# A nanobody against a Streptomyces acyl carrier protein

The starting design is a 126-residue nanobody that sits with all three CDR loops against an acyl carrier protein from an unclassified Streptomyces. Every structure and binding effect described here comes from computation, not measurement.

Target sequence: MSEPAVSVIDGVLEEVATSFGLASVSIDDSFVDLRVNSVAVLRLMAALEKRFDIPLDLVDLFQAQAVDDLVELVTSSLDQRNGE

Starting nanobody: QVQLQESGGGLVQAGGSLTLSCAVSGLTSSIRRLGWFRQAPGKEREFVAAINWSIGTTYYTDSVKGRFTISRDNAKNTVFLQMNSLKPEDTAVYYCAAAKKSILLRYWGPDSVDYWGQGTQVTVSS

Predicted complex (target, then binder):
């Protein structure tokens, strides 16, 4: 059970770094300034949906304040897919 | 700092409903997670439900899924726990809880809580 959570964290950090052209990203990093770049947010959403095979809501990404909120969105969507 | 004040507890018959409220005051911009824990006499404080303050995702312990709903009112900095289909085993002191840092809701436990309320008693009679 904890193994999927670690994989989700690492995957989200990687996709954020890639989508925004950053060398590294921490789970506690602010997303407020990043989410101003709507093209990068759209790219991130598509990357996360593809990587985790989940649906996401763009409104939720624009409401995220830190990278950990993105991990929570992905985790919540995975839980719903798996019936949790 | 941050202060949490619960209300809405009381005595109710099995099958009944209650709504708990938690007013959040102080340096509220530091809060990332809010939720509810409960403690029955002689037991450890256990997780009940939580909400991500910014994006509204929720998580519930298995024994309350389908019966309890956590929600928030952004304008009033208030978190609610709607408790339906109450059972005698739901009898406990219910504590509002808040955390400053990210932890996934599914891993939330008492050790990850930064602020506790004073608690409100819920008693469900059979």
């Amino acid at each position: 059970m904890s193994e999927p959570a670690v994989s989700v964290i690492d995957g989200v950090l990687e996709e954020v770094a890639t989508s925004f052209g950053l060398a590294s990203v921490s789970i506690d990093d602010s997303f407020v300034d990043l989410r101003v770049n709507s093209v990068a947010v759209l790219r991130l959403m598509a990357a996360l949906e593809k990587r985790f095979d989940i649906p996401l809501d763009l409104v939720d990404l624009f409401q995220a304040q830190a990278v950990d909120d993105l991990v929570e969105l992905v985790t919540s969507s995975l839980d719903q897919r798996n019936g949790e | 700092q941050v202060q949490l004040q619960e209300s809405g507890g009381g005595l109710v018959q099995a099958g009944g409903s209650l709504t708990l409220s938690c007013a959040v005051s102080g340096l509220t911009s530091s809060i990332r997670r809010l939720g509810w824990f409960r403690q029955a006499p002689g037991k450890e404080r256990e997780f009940v439900a939580a909400i991500n303050w910014s994006i509204g995702t929720t998580y519930y312990t298995d024994s309350v899924k389908g019966r309890f709903t956590i929600s928030r009112d952004n304008a009033k900095n208030t978190v609610f726990l709607q408790m339906n289909s109450l059972k005698p085993e739901d009898t406990a002191v219910y504590y509002c809880a808040a955390a400053k840092k990210s932890i996934l809701l599914r891993y939330w436990g008492p050790d990850s809580v930064d602020y506790w309320g004073q608690g409100t008693q819920v008693t469900v009679s059979s």

Residues are numbered sequentially along each chain, without an antibody numbering scheme.

The site centres on a target helix bearing an acidic patch of Asp68, Asp69 and Glu72. From CDR1, Arg32 and Arg33 form salt bridges to this patch. From CDR2, Asn52 and Ser54 hydrogen-bond to it, while Ile55 lies between the helix and the preceding stretch of target chain. CDR3 runs along the helix, with Arg106 reaching the target's Asp79. Each design is made from the best one so far, the current lead, and compared with it.

## The acidic patch and its borders

The first design carries R32A + S102V. Predicted outcome: loss of affinity. The binder's Arg32 pairs with the target's Asp68 and Asp69, and its Ser102 hydrogen-bonds to Asp68. Neither alanine nor valine can offer a carboxylate such a partner, which may be why the variant has no reliable placement on the target.

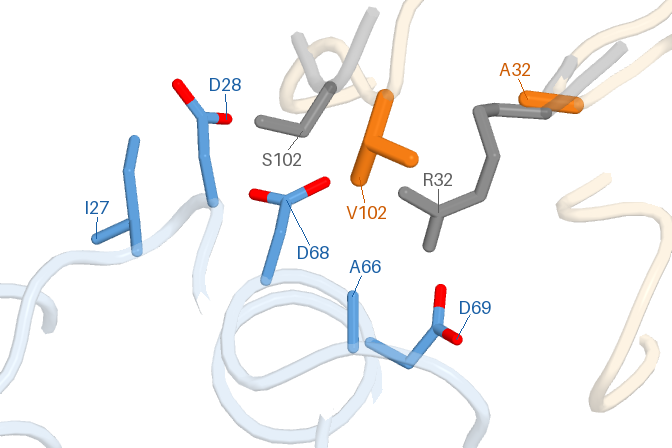
R32A + S102V near the target's Asp68 and Asp69, with old side chains in gray, new ones in orange and target residues in blue. Throughout, dashed lines are the polar contacts of just the one model drawn; the description keeps to bonds found in a majority of the models.

The S54R + L105H variant would be expected to bind more weakly than the current lead. The binder's Ser54 fits beside the target's Gln65 and hydrogen-bonds to Asp69, while its Leu105 rests on Glu72. Arginine suits the local charge but may be too long here, though without a dependable modelled complex neither edit can be singled out.

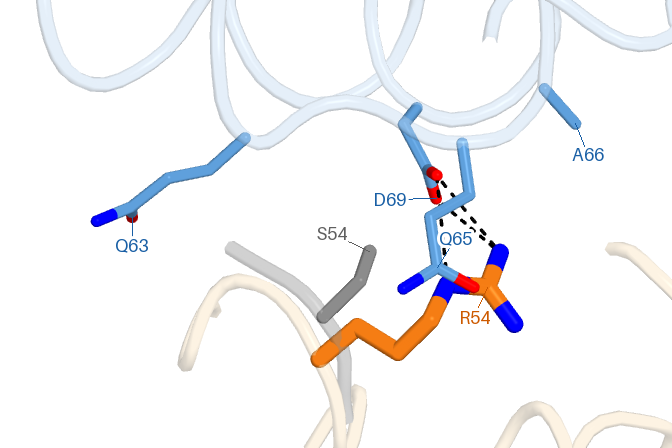
S54R beside the target's Gln63, Gln65 and Asp69.

Given K101G + L104P, the variant is expected to fall short of the current lead. The binder's Lys101 has no lasting contact, but its Leu104 covers the target's Val71 and Glu72. Glycine loosens a backbone and proline constrains it, so a reshaped CDR3 could explain why the docking becomes uncertain.

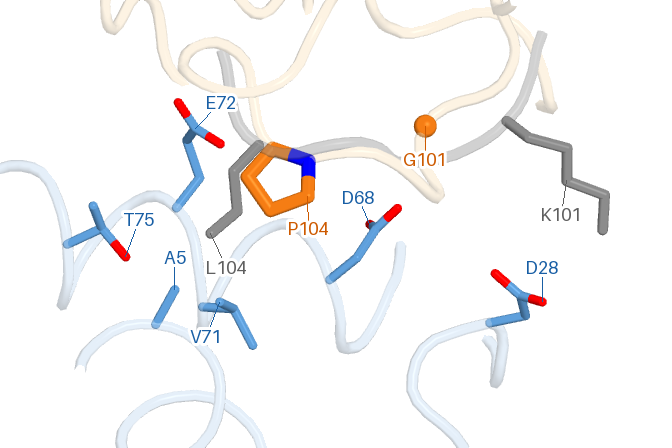
K101G + L104P with the target's Asp68, Val71, Glu72 and Thr75.

With I55N + L104Y + Y107F, predicted binding comes out weaker, and no clear binding mode emerges. The binder's Ile55 nestles among the target's Gln63, Ala64, Asp69, Glu72 and Leu73, a partly nonpolar site that asparagine would probably fill poorly. The other edits alter binder side chains lying against the target's Val71 and Ala5, and may also contribute.

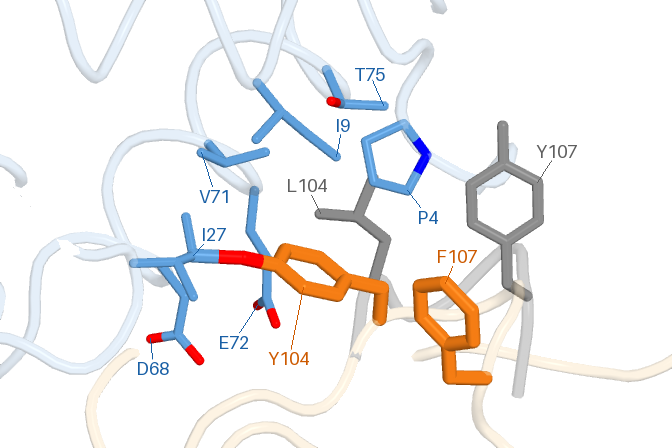
L104Y + Y107F near the target's Pro4, Val71 and Glu72.

The N52H + I103A variant is predicted to show weaker binding than the current lead. The binder's Asn52 hydrogen-bonds to the target's Asp69 and Glu72, whereas its Ile103 only grazes Glu72. A histidine ring may not reproduce the amide's geometry, but the variant's placement is too doubtful to tell.

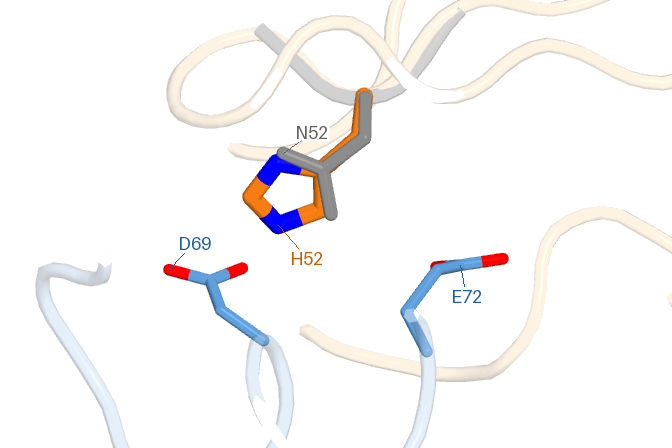
N52H by the target's Asp69 and Glu72, with the variant laid onto the earlier design's pose.

The next design carries R32D + R33I + Y59T. Predicted outcome: reduced affinity. The binder's Tyr59 has no stable contact here, but the other edits remove both CDR1 arginines and put a negative charge where Arg32 meets the target's Asp68 and Asp69. Repulsion plausibly contributes to the lack of a settled complex.

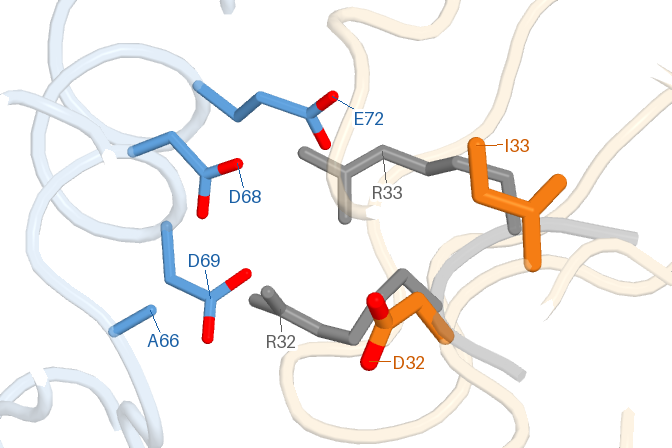
R32D + R33I facing the target's Asp68, Asp69 and Glu72.

From the models, I55D + Y59F would be expected to weaken binding as well. Aspartate at binder position 55 replaces a hydrophobic contact with a charge between the target's Leu73 and its acidic patch. That seems more disruptive than removing the hydroxyl of the binder's unengaged Tyr59, although no trustworthy structure confirms it.

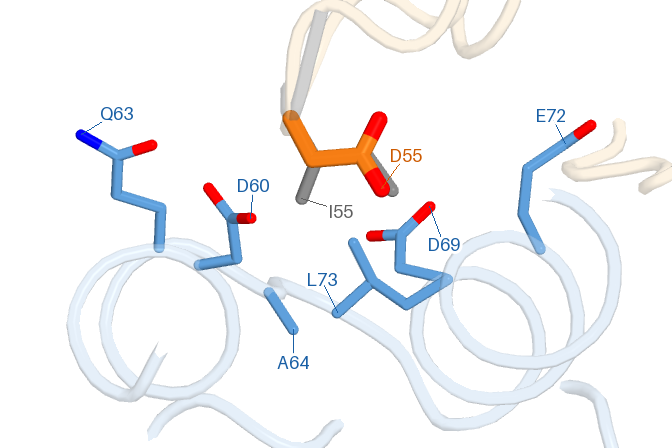
I55D among the target's Ala64, Asp69, Glu72 and Leu73, with the variant laid onto the earlier design's pose.

Given R32N + T57H, the variant is expected to trail the current lead, again with uncertain docking. Asparagine keeps binder position 32 polar but lacks the charge and reach needed for its salt bridges. Histidine also adds bulk where the binder's Thr57 skims the target's Glu72, Leu73 and Ser76.

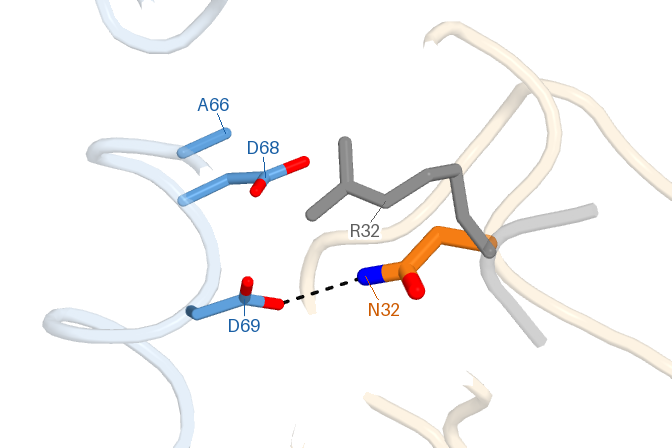
R32N opposite the target's Asp68 and Asp69.

## Along the target helix

With T57I + R106K, predicted binding comes out stronger than for the current lead. The binder's Ile57 settles against the target's Glu72, Leu73 and Ser76, which threonine only brushes. Isoleucine keeps threonine's branched shape while adding nonpolar surface, a plausible match for Leu73. The binder's Lys106 retains the salt bridge to the target's Asp79 and adds one to Glu84. Either edit could supply the gain, and both are carried forward in the new lead.

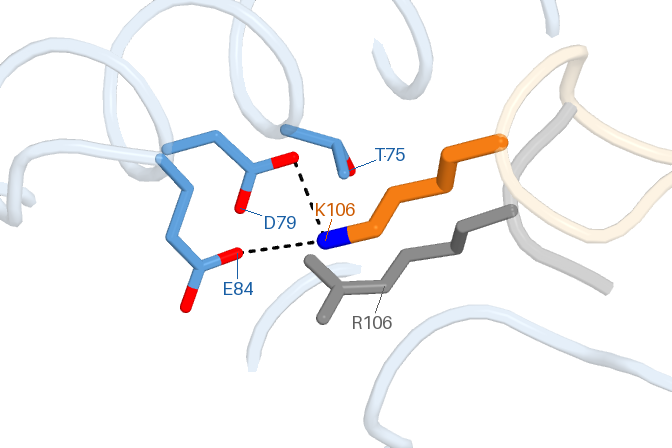
R106K with the target's Thr75, Asp79 and Glu84.

The N52G + I55V variant is predicted to bind far more weakly than the current lead. Glycine removes the binder side chain that hydrogen-bonds to the target's Asp69 and Glu72, and valine shortens the one reaching Ala64 and Leu73. Together they probably hollow out the CDR2 surface, and the model finds no convincing fit.

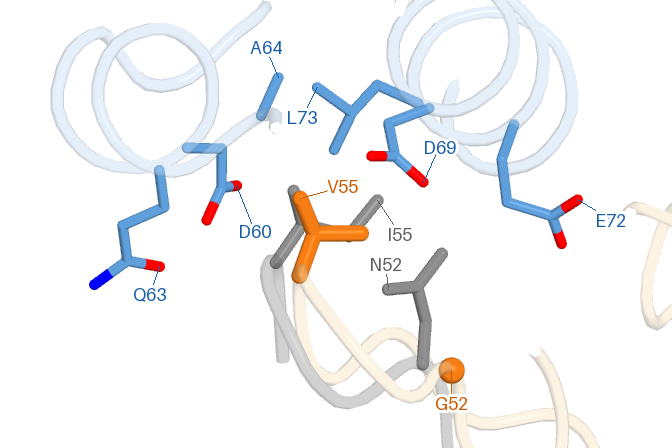
N52G + I55V near the target's Ala64, Asp69, Glu72 and Leu73.

Another design carries R33T + S102K. Predicted outcome: essentially unchanged affinity. The binder's Thr33 makes none of the arginine's salt bridges. Its Lys102 gives up serine's hydrogen bonds to the target's Asp28 and Asp68 but forms a salt bridge with Glu72, while its Lys106 loses Glu84. One positive charge may be compensating for another, so Arg33 appears replaceable in this setting. The current lead stays.

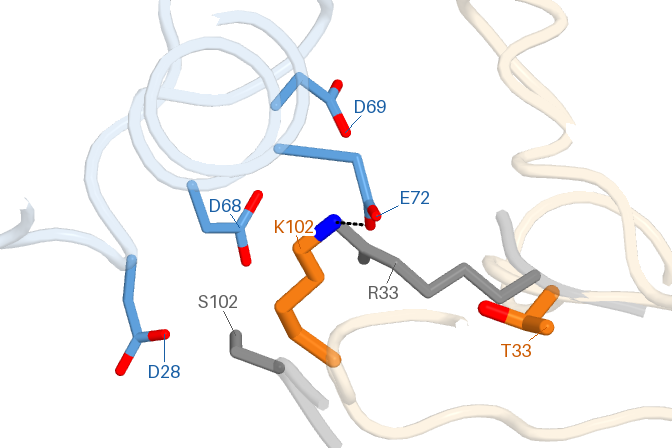
R33T + S102K around the target's Asp28, Asp68, Asp69 and Glu72.

The L34M + L105F + K106W variant would be expected to bind much more tightly than the current lead. The binder shifts on the target. Its Phe105 trades a backbone hydrogen bond to Glu72 for broad contact with the target's Pro4, Val71, Glu72 and Thr75. Its Trp106 leaves the target's Asp79 and Glu84 to lie along Ser2, Glu3 and Pro4 at the N-terminus. Position 34 makes no lasting contact before or after.

Elsewhere, the binder's Tyr59 now touches the target's Met1 and hydrogen-bonds to Glu72, while its Arg33 loses Asp68 and its Leu104 loses Thr75. Flat aromatic rings suit proline and other nonpolar surfaces, so the added coverage probably outweighs the lost salt bridges. No edit is isolated, and all three pass into the new lead.

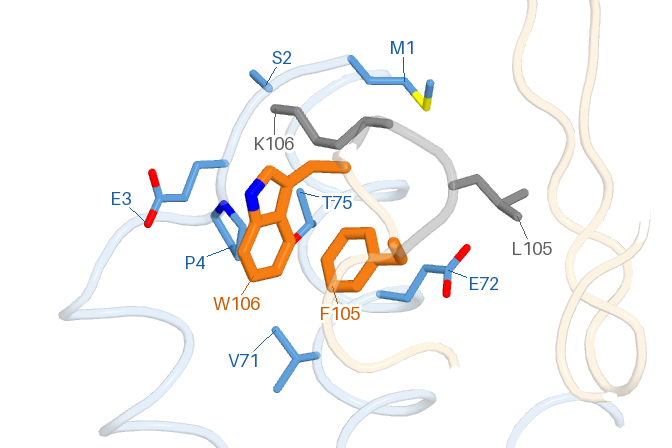
L105F + K106W with the target's Met1 to Pro4, Val71, Glu72 and Thr75, the old binder laid onto the new pose.

## The CDR loops around Asp69 and Glu72

Given R32L + N52Q + I103S, the variant is expected to fall far short of the current lead. The binder's Ile103 is not engaged, but leucine at 32 cannot pair with the target's Asp68 and Asp69. Glutamine at 52 keeps the amide yet may overshoot Asp69 and Glu72. These remain inferences, since the variant cannot be placed reliably.

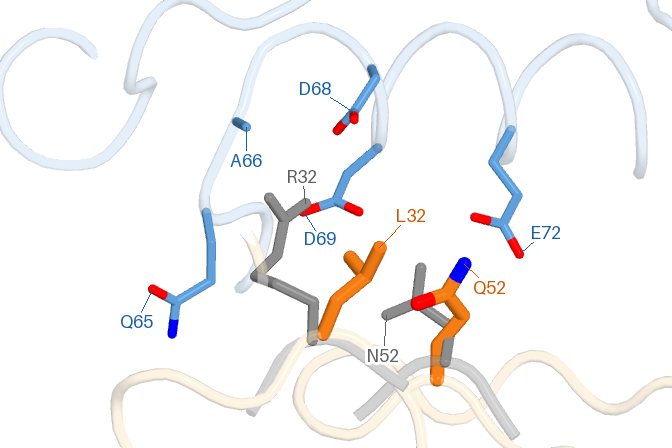
R32L + N52Q near the target's Asp68, Asp69 and Glu72, with the variant laid onto the earlier design's pose.

With S54L + I55L + W108N, predicted binding comes out much weaker. The binder's Leu54 still touches the target's Gln65 but cannot hydrogen-bond to Asp69. Its Leu55 loses the target's Ala64 and Glu72, suggesting that shape matters here as well as hydrophobicity, and its Asn108 gives up a faint contact with Met1. The binder shifts, and new contacts from its Ser102 to Asp68 and its Ile103 to Pro4 apparently do not compensate.

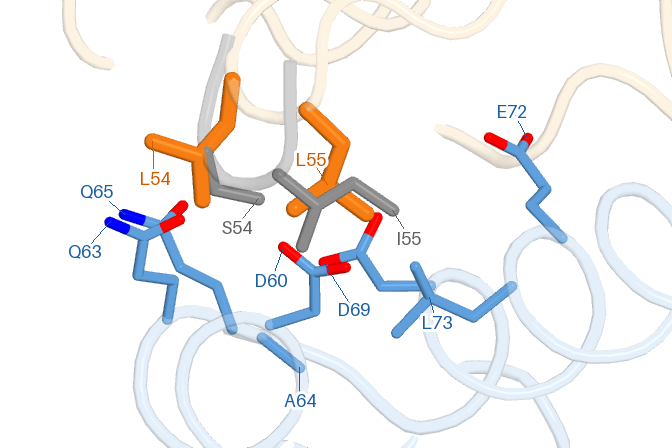
S54L + I55L beside the target's Gln63, Ala64, Gln65, Asp69 and Leu73.

The R32L + I57L + F105S variant is predicted to show far weaker binding than the current lead. The binder's Leu57 keeps isoleucine's contacts, so the likelier causes are Leu32, which forfeits the salt bridges, and Ser105, which abandons the target surface around Pro4 and Val71. As the binder moves, its Arg33 regains the target's Asp68 and its Tyr107 meets Met1, but its Ile55 loses Glu72.

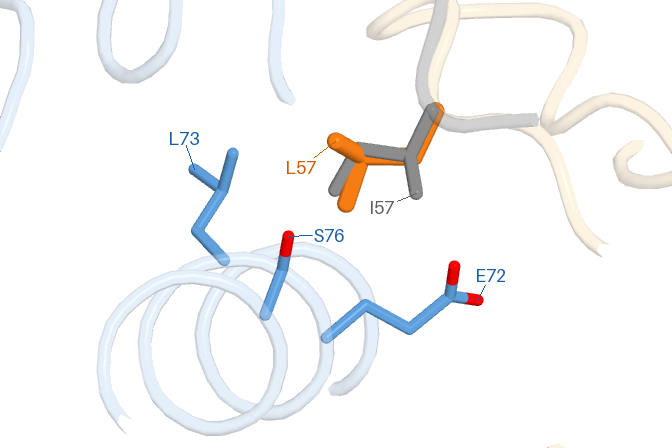
I57L against the target's Glu72, Leu73 and Ser76.

The following design carries S102N + L104K. Predicted outcome: gain of affinity. In the current lead, the binder's Ser102 only brushes the target's Asp68 and Asp69. The longer asparagine hydrogen-bonds to Asp69 and Glu72, a likely source of the gain. Neither leucine nor lysine at binder position 104 holds a contact, although added positive charge may help near an acidic surface. Both edits are kept in the new lead.

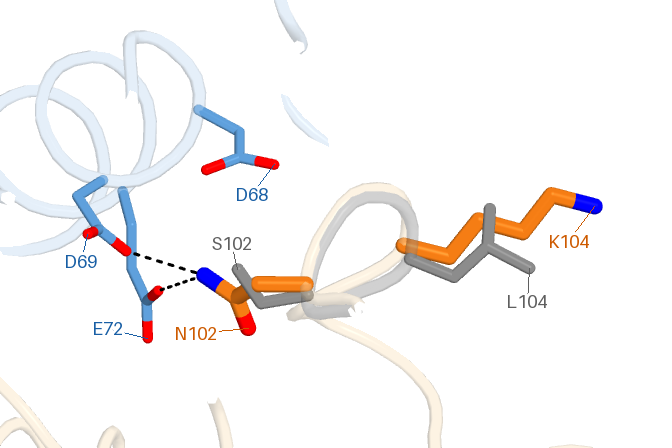
S102N + L104K near the target's Asp68, Asp69 and Glu72.

The N102S + W106R variant would be expected to bind much more weakly than the current lead. Serine at binder position 102 loses the hydrogen bonds to the target's Asp69 and Glu72. Arginine at 106 touches only Met1, where tryptophan covers the target from Met1 to Pro4. The binder's Ile55 also loses Gln63, and a salt bridge from its Arg33 to Glu72 seems insufficient to offset these losses.

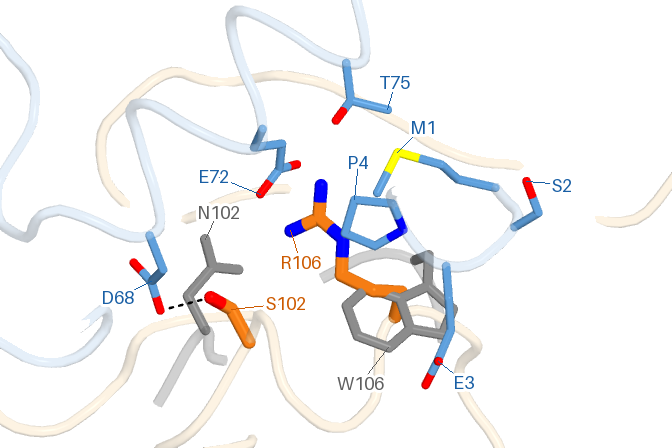
N102S + W106R with the target's Met1 to Pro4, Asp68 and Glu72.

Given N52F + S54A + W106R, the variant is expected to fall far below the current lead. The binder's Phe52 and Ala54 still touch the target's Glu72 and Gln65, respectively, but lose their hydrogen bonds. Its Arg106 forms salt bridges with Glu72 and Asp79 while leaving most of the N-terminus. The binder's Ile55, Asn102 and Phe105 lose contacts too, so new charge pairs apparently cannot replace the close fit.

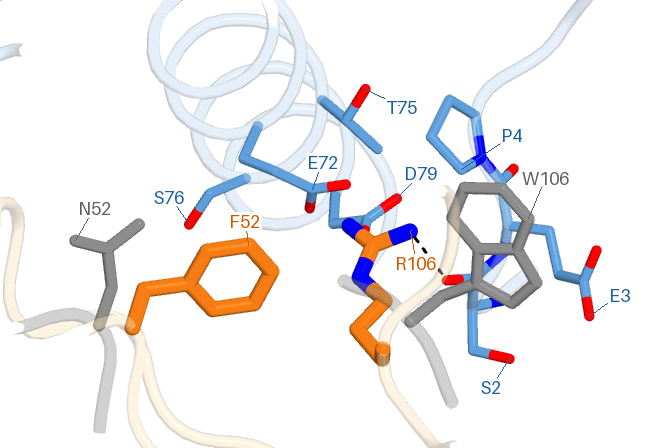
N52F + W106R near the target's Ser2, Pro4, Glu72 and Asp79.

## The interface as a whole

The best design is the one that introduces S102N + L104K. Relative to the start it carries L34M + T57I + S102N + L104K + L105F + R106W, and it is predicted to bind far more strongly, with a confidently modelled interface.

Final nanobody: QVQLQESGGGLVQAGGSLTLSCAVSGLTSSIRRMGWFRQAPGKEREFVAAINWSIGITYYTDSVKGRFTISRDNAKNTVFLQMNSLKPEDTAVYYCAAAKKNIKFWYWGPDSVDYWGQGTQVTVSS

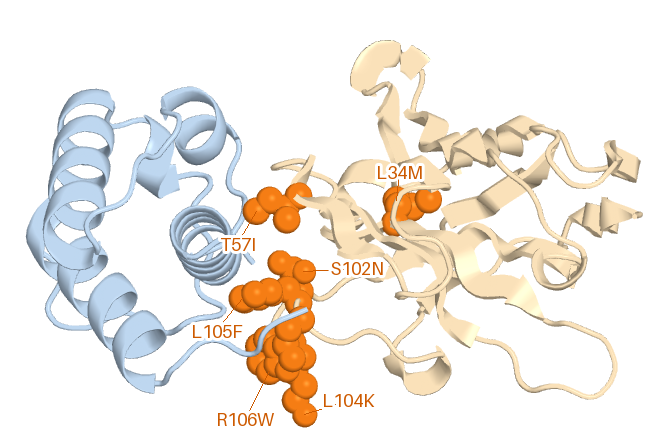
The whole final complex, with the target in pale blue, the binder in pale orange and side chains that differ from the start as orange spheres.

The predictions favor a binder that meets the target's acidic patch with well-placed hydrogen-bond donors and a positive charge. Binder Arg32 pairs with Asp68 and Asp69. Asn52 and Asn102 each bond to Asp69 and Glu72, supported by a small Ser54 at Asp69 and by Tyr59 at Glu72.

Around this polar centre, they favor nonpolar coverage: branched Ile55 and Ile57 around the target's Leu73, aromatic Phe105 over Pro4, Val71 and Thr75, and a broad Trp106 along the N-terminus.

They disfavor removing the charge at binder position 32, resizing Asn52 or Ser54, making Ile55 polar or changing its shape, and giving up the aromatic rings at 105 and 106. Extra salt bridges do not appear to make up for such losses. Because every design combines edits, these preferences rest on recurring patterns and modelled contacts, and no position's contribution is established alone.